The binder covered a surface of a Helicobacter RNA-binding protein formed by a helix, the loop after it and the exposed edge of a strand. This surface mixed hydrophobic side chains, charged groups and backbone available for hydrogen bonding.

Target sequence: MQSIYVGNLCLSASWQQVMDLFAQYGDVISIRIIKNRQKCYAFIEMEQHNAEYAIQSLNEFMFLGRTLRVGLAKKEKE

Starting nanobody (VHH) sequence: QVQLQESGGGLVQAGGSLRLSCAASGTSFRKVYMGWYRQAPGKERELVASIYGDRNITYADSVKGRFTISRDNAKNTVYLQMNSLKPEDTAVYYCAVFVEPSDDDGYYKAYWGQGTQVTVSS

The predicted pose of the binder on its target:
């Protein structure tokens, strides 16, 4: 199981839009979407091979008018 | 634990109809996002239709006017009525259910069915 960081999301992005985008590359196990007044980003859990495929396919992808920053995340718990 | 069971797939002639069902166990259906996705051979999985609550429904452009998503909360079941089927609708269809645990804002857990084959011959 691998955690993916998804940065530079549009403030109007919904978790469903992000889910549908990543589901193209395999089963999405969970999504945590974080929004404040200035930023929107997410963490996504997928099986490791699917996560690698998603990162390769979606990093720098134009989504909802913004270029995504997609990569491996550190562990979510702090 | 949520478990999903799809049914209703099969072989059908172009122009025909099928109705897919997805029965969920282990959760209340009331405030759950549900969707149907499909994956044709050699292609990435795509959203077909989704429903949240009673009224928030989305369709892929390729199925608008032909497919209808609905839900029966008493049976914990979501349906996909597929009319005017075309060979390009041939795919494995996956049901997905998305839940937000009540004490964890912004976190959604997804559960996926094992898929049901739909084959549309010309």
């Amino acid at each position: 199981m691998q955690s993916i960081y998804v940065g530079n999301l549009c403030l109007s992005a919904s978790w469903q839009q992000v889910m549908d985008l990543f589901a193209q590359y395999g089963d999405v196990i969970s999504i945590r979407i974080i929004k404040n007044r200035q930023k929107c980003y997410a963490f996504i859990e997928m099986e490791q091979h699917n996560a690698e495929y998603a990162i390769q396919s979606l990093n720098e992808f134009m989504f909802l008018g913004r270029t995504l920053r997609v990569g491996l995340a550190k562990k979510e718990k702090e | 634990q949520v478990q999903l069971q799809e049914s209703g797939g099969g072989l059908v002639q172009a122009g025909g109809s099928l109705r897919l069902s997805c029965a969920a166990s282990g959760t209340s259906f009331r405030k759950v996002y549900m969707g149907w996705y499909r994956q044709a051979p050699g292609k990435e999985r795509e959203l077909v239709a989704s429903i949240y609550g009673d009224r928030n429904i989305t369709y892929a452009d390729s199925v608008k006017g032909r497919f209808t998503i609905s839900r029966d909360n008493a049976k914990n079941t979501v349906y996909l009525q597929m009319n005017s089927l075309k060979p390009e609708d041939t795919a494995v269809y996956y049901c997905a259910v998305f839940v937000e645990p009540s004490d964890d804002d912004g976190y959604y857990k997804a559960y996926w069915g094992q898929g049901t084959q739909v084959t549309v011959s010309s």

Residues were numbered sequentially along each chain, not by an antibody scheme. All structures and binding effects were computed, and none was measured.

## Round 1

Predicted binding was improved by p.Gly106Asn + p.Tyr107Leu, which became the current lead. In CDR3, Leu107 packed against target Ser30 and Arg32 as tyrosine had, suggesting that an aromatic ring was unnecessary there. Asn106 lost glycine's backbone hydrogen bond to target Ile33, while binder Asp105 gained a backbone hydrogen bond to target Arg32.

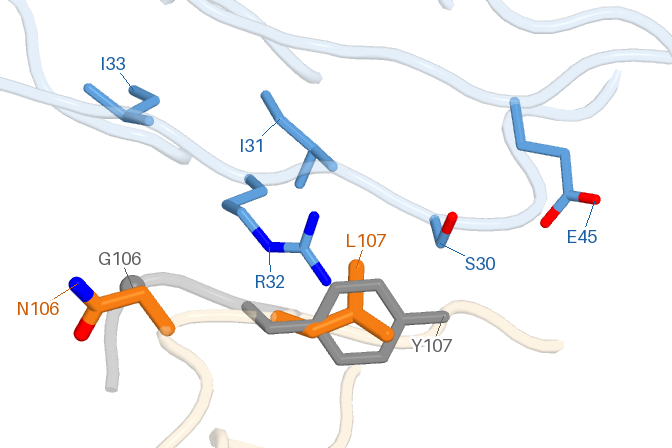
Mutations p.Gly106Asn + p.Tyr107Leu near target Ser30, Arg32 and Ile33, with old side chains gray, new ones orange and target residues blue. Each close-up shows one of several predicted models, with close polar atoms joined by dashes; the text follows the consensus of the predictions, so the two can differ.

## Round 2

The calculation strongly disfavored p.Leu107Glu + p.Lys109Tyr. Glu107 kept leucine's packing and added a hydrogen bond to target Ser30, which Tyr109 also contacted more closely than lysine had. Binder Asp105 lost its bond to target Arg32. The cost of partly burying a carboxylate may have outweighed the added contacts.

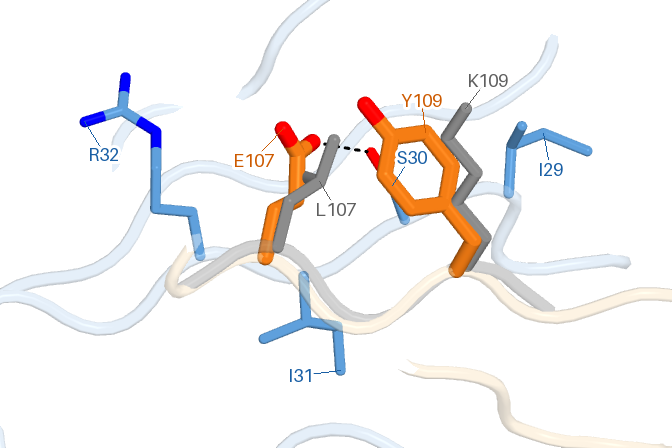
Mutations p.Leu107Glu + p.Lys109Tyr beside target Ser30 and Arg32.

## Round 3

With p.Asn106Tyr + p.Leu107Trp, the modelled interaction got much weaker. No reliable binding arrangement emerged, so new contacts could not be assigned. Two adjacent bulky rings may have been hard to fit along the target strand.

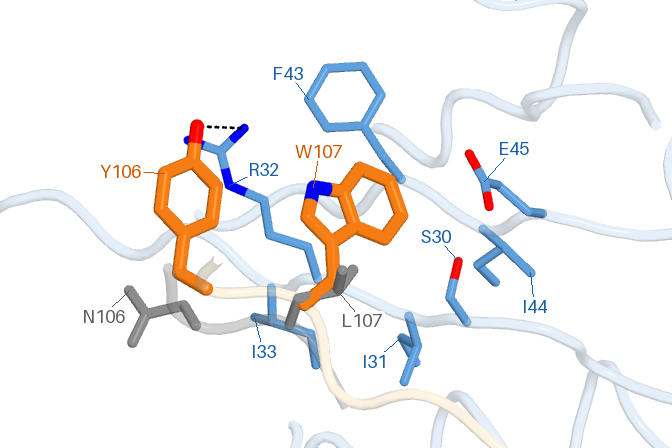
Mutations p.Asn106Tyr + p.Leu107Trp with target Ser30 through Ile33.

## Round 4

The p.Leu107Lys + p.Tyr108Glu variant was expected to be a far weaker binder, and its placement was uncertain. In the current lead, CDR3 Tyr108 packed against target Trp15 and Ile31, while Leu107 lay against target Arg32. Glutamate would suit that hydrophobic patch poorly, and lysine could repel the arginine.

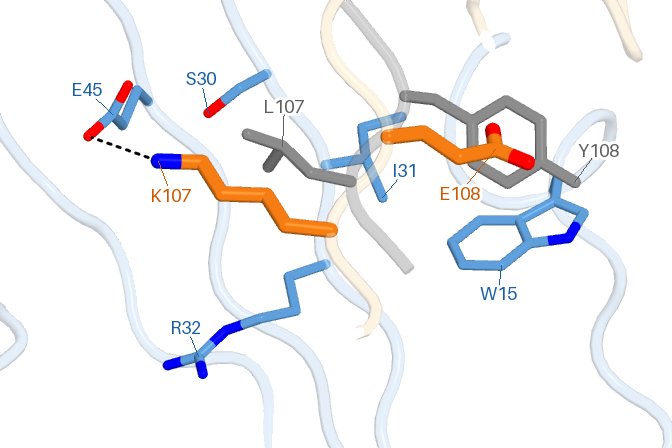
Mutations p.Leu107Lys + p.Tyr108Glu near target Trp15, Ile31 and Arg32.

## Round 5

Predicted binding was greatly reduced by p.Tyr33Phe + p.Tyr108Leu. In CDR1, Phe33 kept contact with target Trp15 and added Gln16. Leu108 retained Trp15 packing and backbone pairing with target Ile31, but lost the Ile31 packing and the hydrogen bond to Trp15. Leucine probably covered this patch less well than tyrosine.

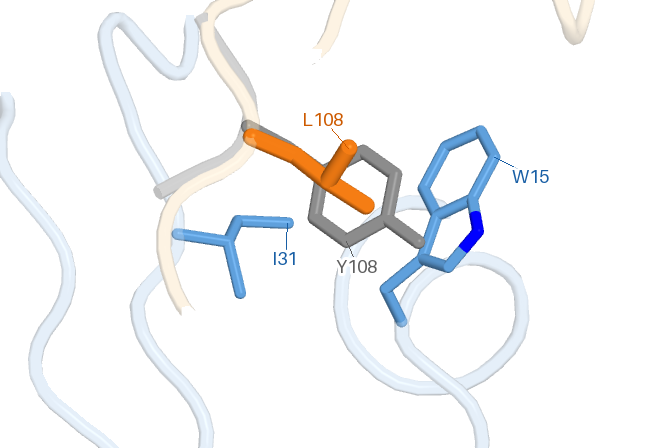
Mutation p.Tyr108Leu beside target Trp15 and Ile31.

## Round 6

The calculation favored p.Tyr52Thr + p.Ala110Gly, and this design became the current lead. CDR2 Thr52 only grazed target Gln16, where tyrosine had made no steady contact, and CDR3 Gly110 preserved the backbone bond to target Ile29. Binder Val32 gained packing on target Trp15, and binder Tyr33 on Gln16 and Met19, although some framework contacts were lost. Smaller side chains may have let CDR1 settle against the helix.

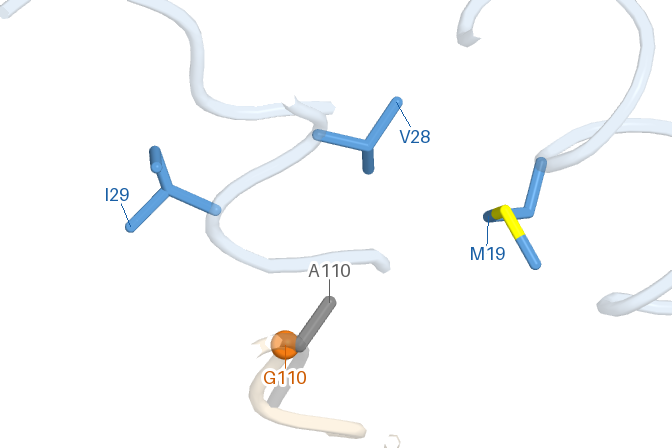
Mutation p.Ala110Gly near target Met19, Val28 and Ile29.

## Round 7

The modelled interaction got stronger with p.Tyr33Leu + p.Gly53Asp, making this the current lead. Leu33 still packed on target Trp15 and Gln16, but gave up tyrosine's Met19 contact and hydrogen bond to Asp20. CDR2 position 53 made no steady contact before or after. Binder Ser50 gained a hydrogen bond to target Gln16 and binder Leu47 regained packing on target Asp20, perhaps because the smaller leucine left room.

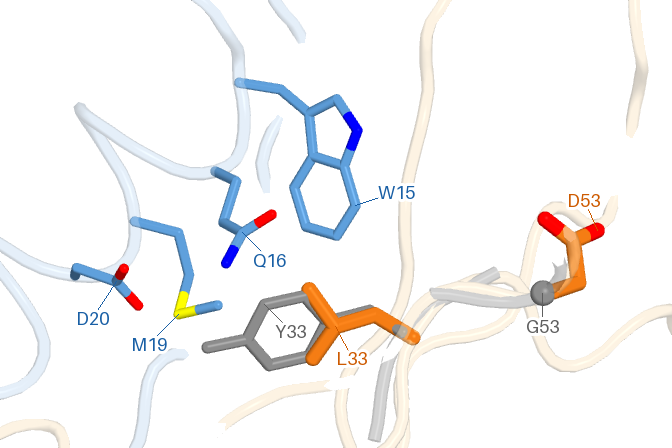
Mutations p.Tyr33Leu + p.Gly53Asp with target Trp15, Gln16, Met19 and Asp20.

## Round 8

The pair p.Val32Pro + p.Gly110Lys was heavily disfavored by the calculation. Pro32 still touched target Trp15, and Lys110 added a salt bridge to target Asp27 while keeping its backbone bond. However, binder Leu33 lost target Gln16, and framework Tyr37 lost target Met19 and Asp20. Either mutation could have disturbed the fit against the helix.

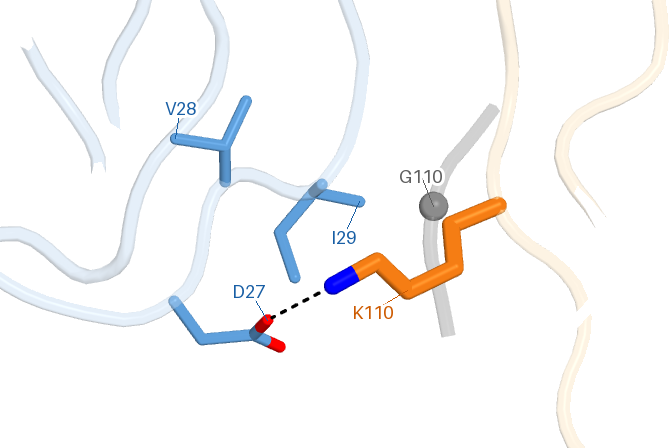
Mutation p.Gly110Lys near target Asp27, Val28 and Ile29.

## Round 9

Predicted binding was reduced by p.Phe98Met + p.Tyr108His. CDR3 Met98 contacted target Trp15 and Met19 but, unlike phenylalanine, missed Val28. His108 hydrogen-bonded to target Trp15 yet lost packing on Ile31, and binder Ser50 lost its bond to target Gln16. The new polar contact apparently did not compensate for thinner hydrophobic coverage.

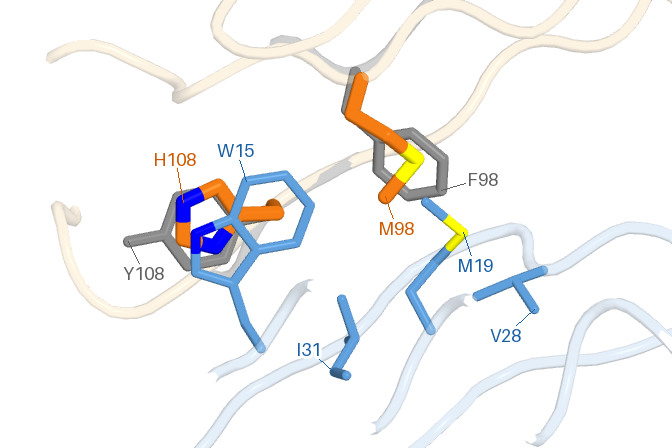
Mutations p.Phe98Met + p.Tyr108His with target Trp15, Met19, Val28 and Ile31.

## Round 10

A much weaker binder was expected from p.Ser50His + p.Tyr108Ile. Ile108 kept tyrosine's contact partners, whereas CDR2 His50 traded serine's bond to target Gln16 for Met19 packing and an Asp20 hydrogen bond. The nanobody shifted, and its Tyr37 lost those same two target residues. Histidine may have displaced Tyr37, though its effect was not isolated.

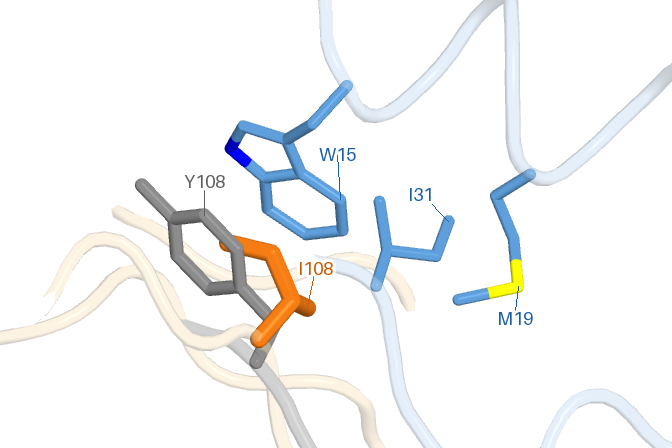
Mutation p.Tyr108Ile near target Trp15, Met19 and Ile31.

## Round 11

Introducing p.Ser50Asp + p.Lys109Gly made the modelled interaction far weaker and left no dependable model of the complex. Ser50 had bonded to target Gln16, and an aspartate there might be repelled by nearby target Asp20. Lys109 had scarcely contacted the target, but glycine could have loosened the CDR3 backbone.

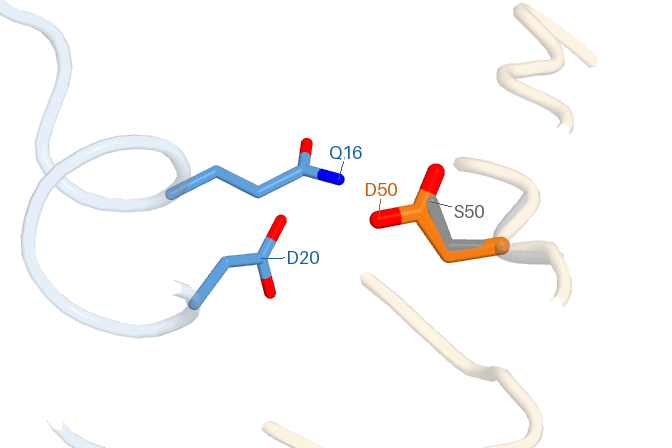
Mutation p.Ser50Asp, overlaid on the earlier design's pose, near target Gln16 and Asp20.

## Round 12

Predicted binding fell sharply with p.Val32Asn + p.Asp105Tyr. Neither new residue made steady contact, removing valine's packing on target Trp15 and aspartate's backbone hydrogen bond to target Arg32. Binder Tyr108 also lost packing on target Ile31, and framework Arg45 lost bonds to the backbone of target Ala23 and Gly26. Polar asparagine seemed a poor partner for the tryptophan ring.

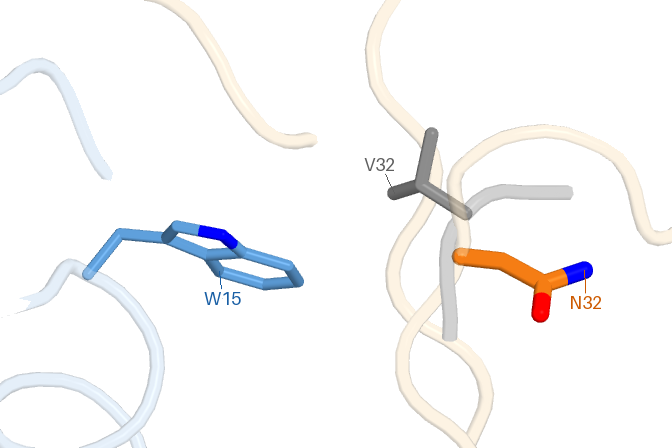
Mutation p.Val32Asn near target Trp15.

## Round 13

The calculation also strongly disfavored p.Val32Thr + p.Leu107Met. Thr32, though shaped like valine, did not hold target Trp15, again suggesting a preference for a nonpolar side chain. Met107 packed on target Ser30 instead of Arg32, and binder Arg45 lost the same two hydrogen bonds as in the previous round.

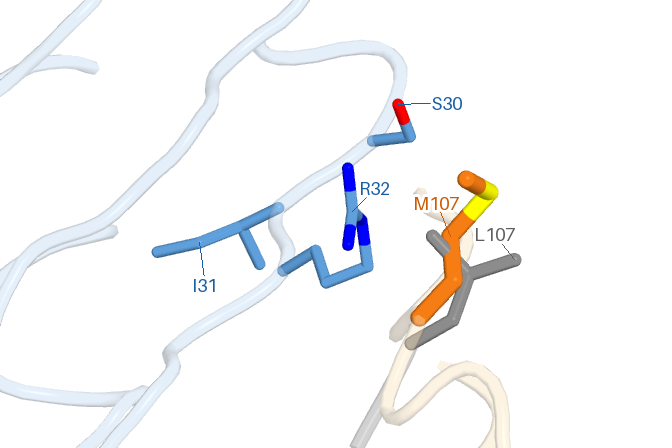
Mutation p.Leu107Met beside target Ser30, Ile31 and Arg32.

## Round 14

The p.Thr58Ala + p.Phe98Val design was expected to be a weaker binder. CDR2 Ala58 gave up only a marginal contact with target Gln16. Val98 kept target Trp15 but no longer reached Met19 or Val28, so the lost span of the phenylalanine ring was the likelier cause.

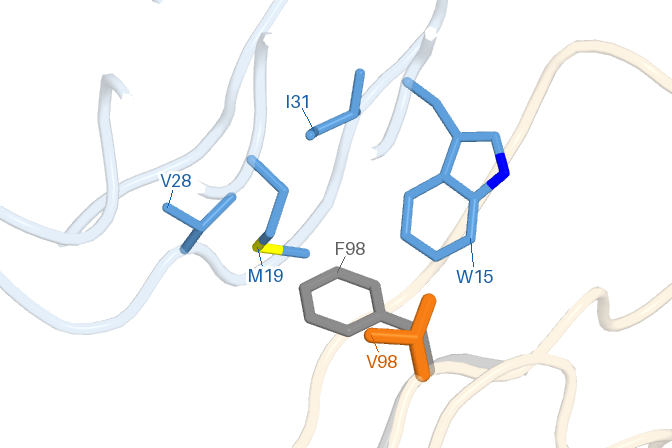
Mutation p.Phe98Val with target Trp15, Met19, Val28 and Ile31.

## Round 15

For p.Lys109Ile + p.Gly110Tyr, predicted binding was greatly reduced, and the nanobody could not be placed with confidence. Lys109 had been peripheral, whereas Gly110 had paired with the backbone of target Ile29. A tyrosine ring there may have crowded the interface.

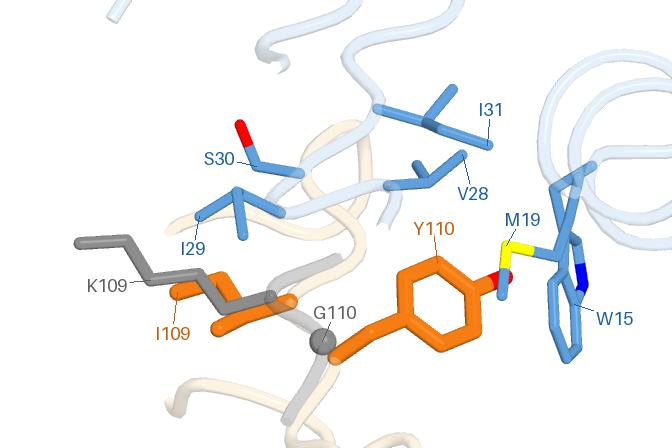
Mutations p.Lys109Ile + p.Gly110Tyr near target Met19, Val28, Ile29 and Ser30.

## Round 16

The modelled interaction got weaker with p.Leu33Lys + p.Gly110Ala. Lys33 kept leucine's packing and added a hydrogen bond to target Gln16, while Ala110 kept its backbone bond and touched target Met19. However, binder Val32 lost target Trp15, and binder Tyr37 lost target Met19 and Ala23. Even a methyl group at position 110 may have held the binder slightly off the helix.

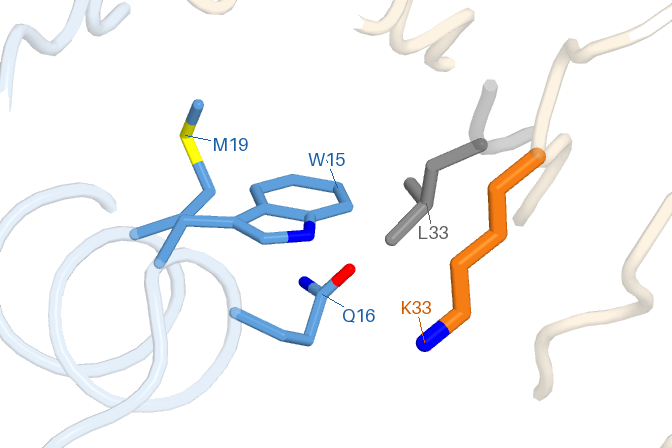
Mutation p.Leu33Lys beside target Trp15, Gln16 and Met19.

## Final design and target preferences

The best design came from round 7 and carried p.Tyr33Leu + p.Tyr52Thr + p.Gly53Asp + p.Gly106Asn + p.Tyr107Leu + p.Ala110Gly. Its interface was modelled with confidence, and its predicted binding was far better than that of the starting nanobody.

Final sequence: QVQLQESGGGLVQAGGSLRLSCAASGTSFRKVLMGWYRQAPGKERELVASITDDRNITYADSVKGRFTISRDNAKNTVYLQMNSLKPEDTAVYYCAVFVEPSDDDNLYKGYWGQGTQVTVSS

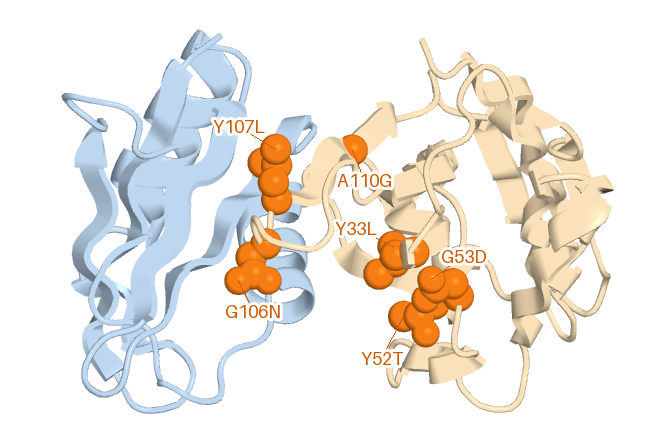
The final complex, with the target pale blue, the binder pale orange and side chains differing from the start as orange spheres.

The predictions favored hydrophobic coverage of target Trp15, Met19, Val28 and Ile31, with aromatic rings at binder positions 98 and 108 and compact aliphatic side chains at 32 and 33. Along the target strand, they favored backbone pairing from binder Asn106, Tyr108 and Gly110 to Ile33, Ile31 and Ile29, respectively, with binder Leu107 against target Arg32. Small residues suited binder positions 50 and 110.

The unmutated framework supplied the rest of the interface: Tyr37 bonded to target Asp20, Glu44 to target Tyr53 and Arg45 to target Asp27, while Trp112 packed across the helix and loop.

Because mutations came in pairs, these single-position preferences remained inferences. The predictions argued against bulk at binder positions 50 and 110, polar residues at 32, charge at 107 and replacement of either aromatic ring, even when the variant gained a hydrogen bond or salt bridge.